# Mutating a minibinder against a MarR family regulator

The target is a MarR family transcriptional regulator from Bacilli.

Target sequence: MANFKNNAVKSMVVMRKAFRTIDARVSESFKVDHLTPTQFGVLDVLYAKGPMKIAELLDSMLATSGNMTVVIRNMEKKGWVTRTTCPHDKRAYLVGLTEQGRQVIEHALPLHIAKVEETFSVLTEDEQAELIRLLKKFKPCEQNNLQNQK

Starting binder: GISKEDIKLYKYYSMMLDFMDFVEYNYDYEGQGVSEEAQKMADKMIASFVEEAKKYFSEEEVKEAVALMREILKTGNTDADKLDWDI

A model of the two together, with the target as the first chain:
Amino acid sequence: MANFKNNAVKSMVVMRKAFRTIDARVSESFKVDHLTPTQFGVLDVLYAKGPMKIAELLDSMLATSGNMTVVIRNMEKKGWVTRTTCPHDKRAYLVGLTEQGRQVIEHALPLHIAKVEETFSVLTEDEQAELIRLLKKFKPCEQNNLQNQK
Amino acid sequence: GISKEDIKLYKYYSMMLDFMDFVEYNYDYEGQGVSEEAQKMADKMIASFVEEAKKYFSEEEVKEAVALMREILKTGNTDADKLDWDI
Repeated sequence: MANFKNNAVKSMVVMRKAFRTIDARVSESFKVDHLTPTQFGVLDVLYAKGPMKIAELLDSMLATSGNMTVVIRNMEKKGWVTRTTCPHDKRAYLVGLTEQGRQVIEHALPLHIAKVEETFSVLTEDEQAELIRLLKKFKPCEQNNLQNQK
Repeated sequence: GISKEDIKLYKYYSMMLDFMDFVEYNYDYEGQGVSEEAQKMADKMIASFVEEAKKYFSEEEVKEAVALMREILKTGNTDADKLDWDI
């Protein structure tokens, strides 16, 4: 059985492995509403931040986008989102939730949160807090900022 | 320092996880497969994996890893539980 001796390298591999497993488990909640992870992400961003341009939506998701124009078109066909002309730039569209889209995300979001809580239940509350503390140490150092040691 | 065994394991896990990232991005879970374009890219990634992995692993180990990559591509199952946790 393989065994890393360098803890920095091991940490990087274990973190990548763990994130992928966690994502797979939490994504199981999306099946209830027949959502892909990308569709859920679009609904979630629009629900939280309101209507926005496609470019802003893509930036907010930070994931590899695939073809966001195709994703939005398909969601429009499902009646979940709509496009309207941007008041400030008539060559751009704002994507926003329809009432049906809002109902979908309002149903899907609590199920997803419950799945996240279930997935992280392998850690105690104290372990979750420590994980957050450790991961925040990777926050980029800005010039003139003092980093927290803990 | 970093040992030859650490380099070997790092290369293996990095390439496998990169492949899982690729499949996750390209897999059409509604259609249960990848496009012809994505299939060609996956074949290139597997060929690159073989070229690099044979520097560190036996022929049998490389064949086992390729079989796993093919299963991931076929099913779209990118859950890293398929990779060993005892590392």

Every structure and outcome here comes from computer prediction, not from experiment.

## Glu24 to Phe, Asp43 to Asn

Binder Glu24, in helix 1, forms a salt bridge with target Arg20; Asp43, in helix 2, has no steady contact. Is this variant predicted to bind more tightly or more loosely than the starting design?

Result: Much more tightly, so both mutations stay. Phe24 packs against target Arg20, Asp23, Ser27 and Pro37, while Asn43 makes no contact. The ring's broad surface probably outweighs the lost bridge, though neither mutation is tested alone.

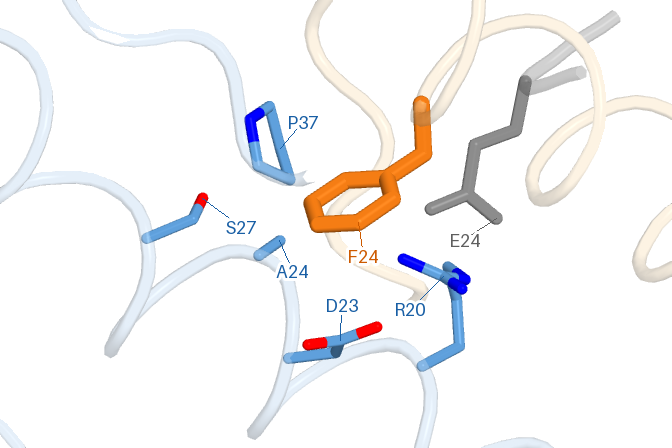
Glu24 to Phe near target Arg20, Asp23, Ser27 and Pro37, with the old side chain gray, the new orange and the target blue. In every panel, a dashed line is a polar contact in that particular model; the text counts only contacts that most of the models share.

## Ser14 to Tyr, Leu17 to Gln

In binder helix 1, Ser14 grazes target Arg16, and Leu17 rests against Arg16, Lys17 and Arg20. Does this variant outperform the best design so far in predicted binding?

Result: No, it badly underperforms, yielding no reliable complex. Glutamine may suit those side chains' hydrocarbon stems poorly, or tyrosine may crowd the interface.

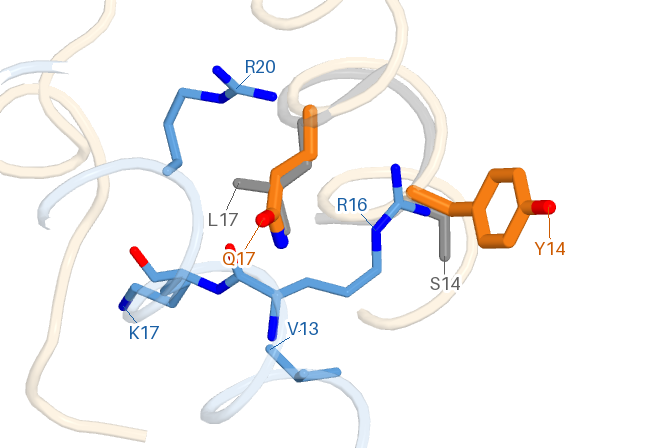
Ser14 to Tyr and Leu17 to Gln near target Val13, Arg16, Lys17 and Arg20.

## Lys11 to Met, Glu30 to Asp, Lys82 to Ile

Binder loop residue Glu30 hydrogen-bonds to and packs against target His34; neither lysine makes steady contact. Does this variant weaken or strengthen the predicted association?

Result: It strengthens it, and all three mutations stay. Asp30 keeps the same contacts, and binder Asp79 now leans on target Arg25. Removing two lysines may help against this positively charged surface.

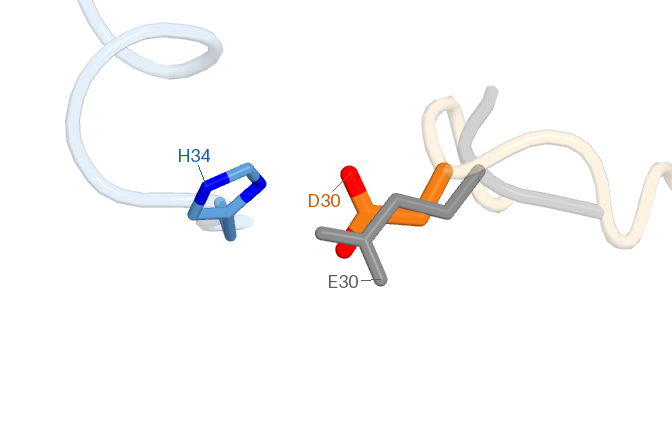
Glu30 to Asp beside target His34.

## Asp30 to Glu, Ala67 to Glu

Binder Asp30 holds target His34, while Ala67, in helix 3, has no partner. Would you expect these mutations to loosen the binder's hold?

Result: No, the predicted hold is about the same, and neither is kept. Glu30 only brushes His34, suggesting that close contact there matters little.

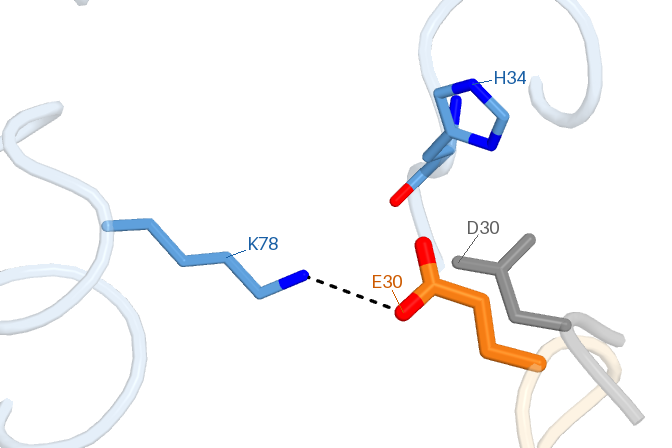
Asp30 to Glu near target His34 and Lys78.

## Met45 to Arg, Ala65 to Lys

These binder residues, in helices 2 and 3, have no steady target contact. Is predicted binding tighter or looser?

Result: Neither; it is about equal, and the variant is set aside. Both new charges stay off the interface, which probably explains their tolerance.

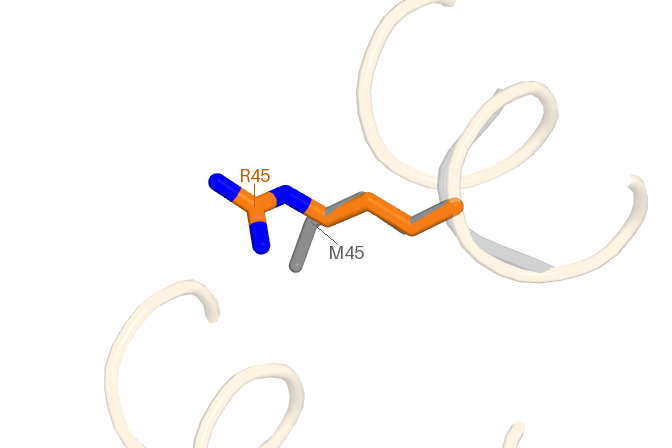
Met45 to Arg, with no target residue close enough to draw.

## Asp30 to Glu, Ser48 to Lys, Ala67 to Glu

Of these binder residues, only Asp30 touches the target, at His34. Does this variant outperform the best design so far?

Result: No, they are predicted to perform alike, so nothing changes. Glu30 keeps the hydrogen bond, and the other two make no steady contact. Either acid seems acceptable at position 30.

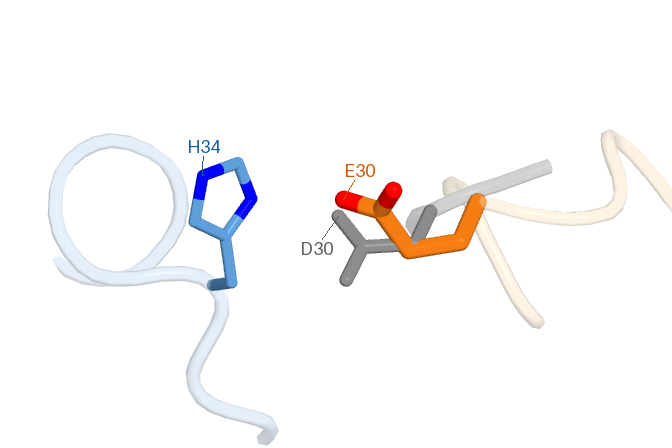
Asp30 to Glu beside target His34.

## Ile2 to Arg, Asp30 to Gln, Ala80 to Ile

In the binder's loops, Ile2 grazes target Asn6 and Val9, and Asp30 holds His34. Ala80 nestles against target Lys17 and Arg20, its backbone bonding to Thr21. Is the modelled association weakened or strengthened?

Result: It is greatly weakened. Gln30 still touches His34 without the hydrogen bond, while Arg2 and Ile80 lose contact. Isoleucine may be too bulky for alanine's niche.

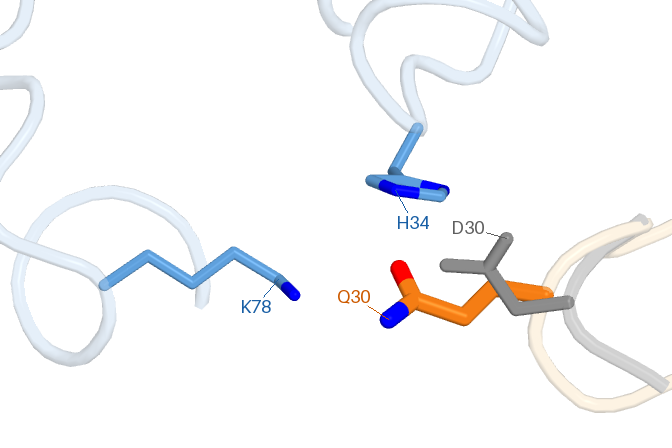
Asp30 to Gln near target His34 and Lys78.

## Ala80 to Tyr, Leu83 to Tyr

In the binder's tail, Ala80 sits against target Lys17, Arg20 and Thr21, and Leu83 skims Lys17. Would you expect two tyrosines to loosen the hold?

Result: Yes, the predicted hold loosens sharply, with no dependable pose. A ring at position 80 plausibly pushes the tail away, though Tyr83 may contribute.

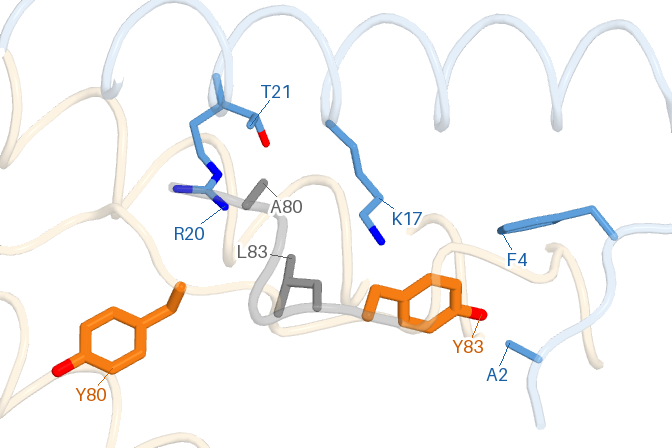
Ala80 to Tyr and Leu83 to Tyr near target Phe4, Lys17, Arg20 and Thr21.

## Glu5 to Asn, Phe57 to Tyr, Val62 to Ile, Ala65 to Lys

Binder Glu5, early in helix 1, packs against target Ala2; the others lack steady contacts. Is this variant predicted to bind more tightly or more loosely?

Result: More tightly, and all four mutations carry forward. Asn5 hydrogen-bonds to the backbone of target Met1 and Asn3. Its amide may secure the target's N-terminal loop, although the other mutations could help indirectly.

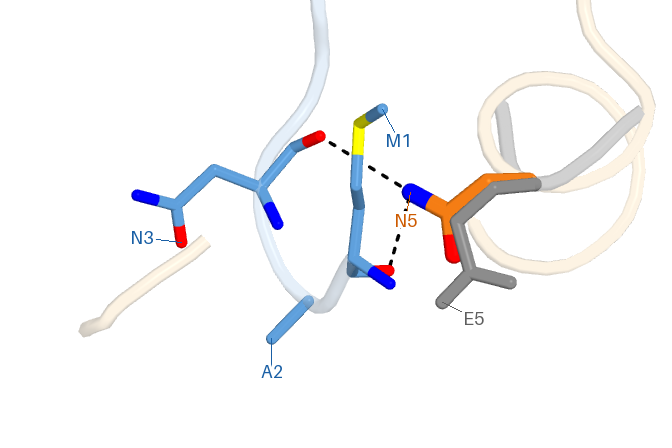
Glu5 to Asn near target Met1, Ala2 and Asn3.

## Asp21 to Trp, Tyr25 to Phe, Asp79 to Glu

In binder helix 1, Asp21 forms salt bridges with target Arg16 and Arg20, and Tyr25 touches Ala63. Tail residue Asp79 pairs with target Arg25. Does this variant outperform the best design so far?

Result: No, it is predicted to underperform severely. Trp21 packs against target Asp23, Phe25 merely grazes Thr38, and Glu79 keeps its bridge. Losing both arginine bridges at position 21 is the likeliest cause.

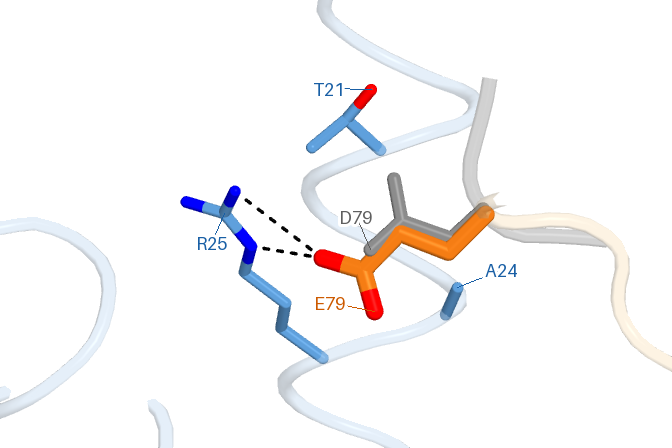
Asp79 to Glu near target Thr21, Ala24 and Arg25.

## Asp21 to Leu, Asp81 to Glu

Binder Asp21 bridges target Arg16 and Arg20, and the backbone of binder Asp81 bonds to target Thr21. Do these mutations weaken or strengthen the predicted association?

Result: They weaken it. Leu21 hardly reaches Arg20, and although Glu81 pairs with target Arg25, the tail loses two backbone bonds to Lys17. Again, the arginines seem to want an acid at position 21.

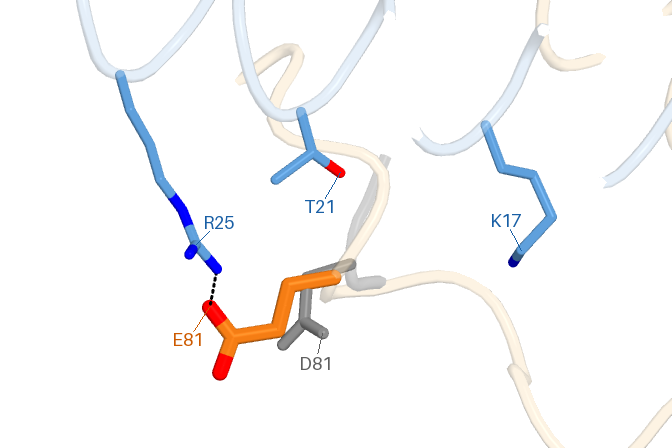
Asp81 to Glu near target Lys17, Thr21 and Arg25.

## Tyr13 to Phe, Leu17 to Asn, Asn26 to Leu, Asp81 to Glu

Binder Tyr13 packs against target Val13 and Lys17, and Leu17 against Arg16, Lys17 and Arg20. Binder Asn26 skims target Ser65, and Asp81 bonds to Thr21. Would you expect a looser hold?

Result: Yes, the predicted hold is far looser, and no credible complex emerges. A polar residue at position 17 is again a suspect, though one among four.

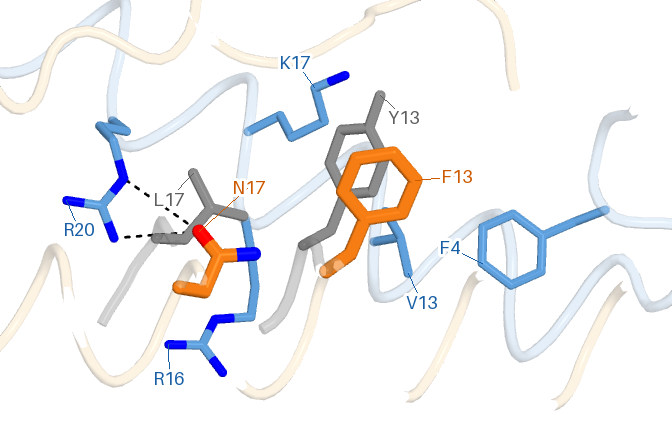
Tyr13 to Phe and Leu17 to Asn near target Val13, Arg16, Lys17 and Arg20.

## Leu9 to Tyr, Ser14 to Arg, Met20 to Tyr, Tyr25 to Gln

Along binder helix 1, Leu9 touches target Asn3 and Phe4, Ser14 grazes Arg16, Met20 meets Arg20, and Tyr25 meets Ala63. Is predicted binding tighter or looser?

Result: Much looser, with no trustworthy pose. Three larger side chains may crowd this face, and Arg14 could repel target Arg16.

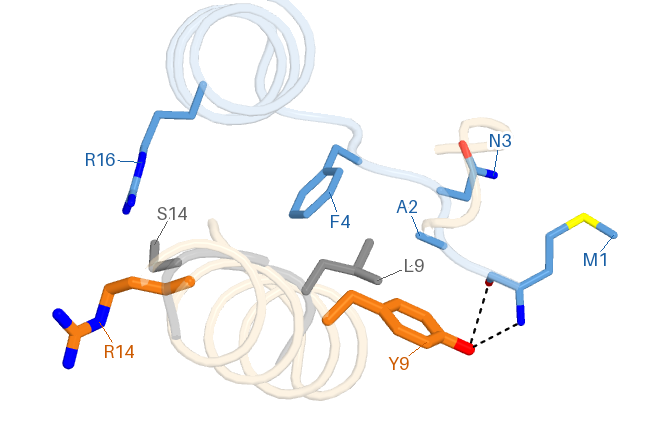
Leu9 to Tyr and Ser14 to Arg near target Asn3, Phe4 and Arg16.

## Leu68 to Phe, Thr78 to Tyr

Binder Leu68, in helix 3, has no target partner; loop residue Thr78 brushes target Arg20 and Ala24. Does this variant outperform the best design so far?

Result: No, its predicted binding is far poorer. Tyr78 packs against Ala24, the tail gains contacts, and binder Phe24 loses target Ser27. These shifts do not explain so large a drop.

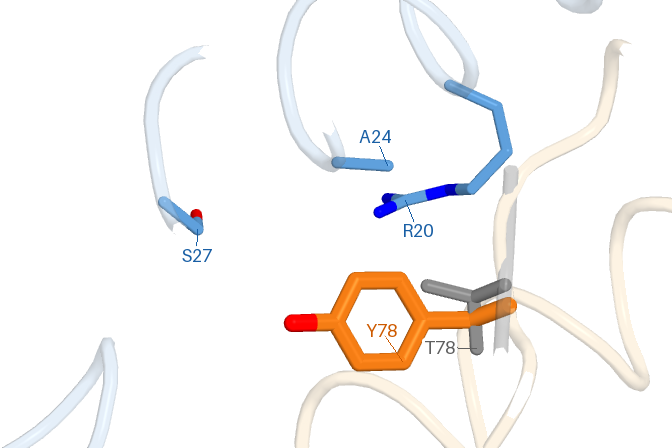
Thr78 to Tyr near target Arg20, Ala24 and Ser27.

## Tyr10 to Lys, Ser14 to Thr, Asp79 to Glu, Ile87 to Val

Binder Tyr10 covers target Val9 and Met12, Ser14 grazes Arg16, and Asp79 pairs with Arg25. The binder's last residue, Ile87, packs against target Phe4 and Val14, bonding backbone to backbone with Phe4. Is the modelled association weakened or strengthened?

Result: It is strongly weakened. Lys10 keeps its neighbors and Thr14 stays marginal, but Glu79 loses its bridge and approaches target Glu28. Val87 loses Val14 and the bond to Phe4, meeting target Lys10 instead. Charge repulsion and poorer hydrophobic packing may both contribute.

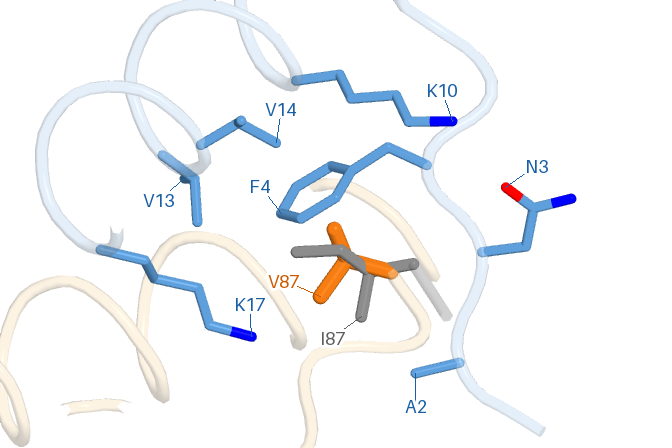
Ile87 to Val near target Phe4, Lys10 and Val14.

## Leu17 to Val, Ala80 to Ser, Ile87 to Asp

Binder Leu17 and Ala80 both touch target Lys17 and Arg20, while Ile87 covers Phe4 and Val14. Would you expect these mutations to loosen the hold?

Result: Yes, the predicted hold loosens greatly. Val17 no longer reaches Arg20, and Asp87 leaves its hydrophobic patch, only skimming target Asn3. Ser80 adds a hydrogen bond to target Thr21, apparently too little to offset the lost packing.

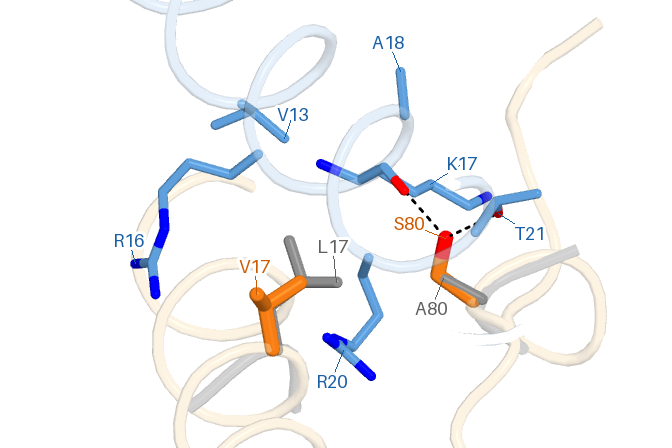
Leu17 to Val and Ala80 to Ser near target Arg16, Lys17, Arg20 and Thr21.

## Phe24 to Pro, Asp30 to Glu, Ala80 to Asp

Binder Phe24 spans target Arg20, Asp23, Ser27 and Pro37; Asp30 bonds to His34; Ala80 adjoins Lys17 and Arg20. Is predicted binding tighter or looser?

Result: Far looser, without a convincing complex. Since Glu30 was tolerated earlier, suspicion falls on proline, which removes the ring and disrupts helices, and on Asp80 in a tight niche.

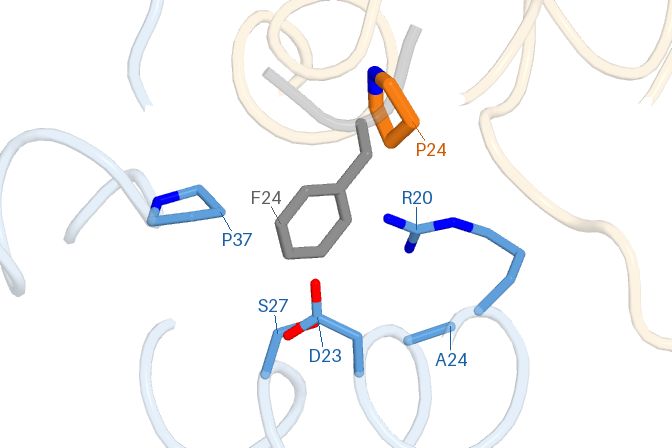
Phe24 to Pro, laid onto the earlier design's pose, near target Arg20, Asp23, Ser27 and Pro37.

## What this target wants

The best design overall is the Asn5 variant, with all the mutations carried forward. It is predicted to bind far better than the starting design.

Final binder: GISKNDIKLYMYYSMMLDFMDFVFYNYDYDGQGVSEEAQKMANKMIASFVEEAKKYYSEEEIKEKVALMREILKTGNTDADILDWDI

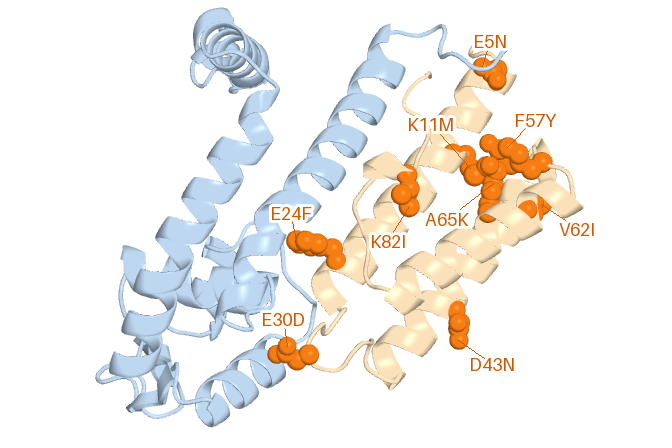
The final complex, target pale blue and binder pale orange, with side chains that differ from the start as orange spheres.

Because mutations came in groups, lessons about single positions are inferences. Along binder helix 1, the predictions favor an acid at 21 for target Arg16 and Arg20, leucine at 17 against their stems, and an aromatic ring at 24 reaching Pro37. They also favor Asn5 by the target's N-terminal backbone, with Leu9, Tyr10 and Tyr13 retained for packing.

In the binder's tail, they favor Asp79 near target Arg25, a small alanine at 80, and isoleucine at 87 against Phe4 and Val14. Binder position 30 accepts either acid, and several positions away from the interface tolerate new charges.

The predictions disfavor polar or shorter residues at binder positions 17 and 87, hydrophobic replacements for Asp21, bulk at 14, 78 or 80, and proline in helix 1.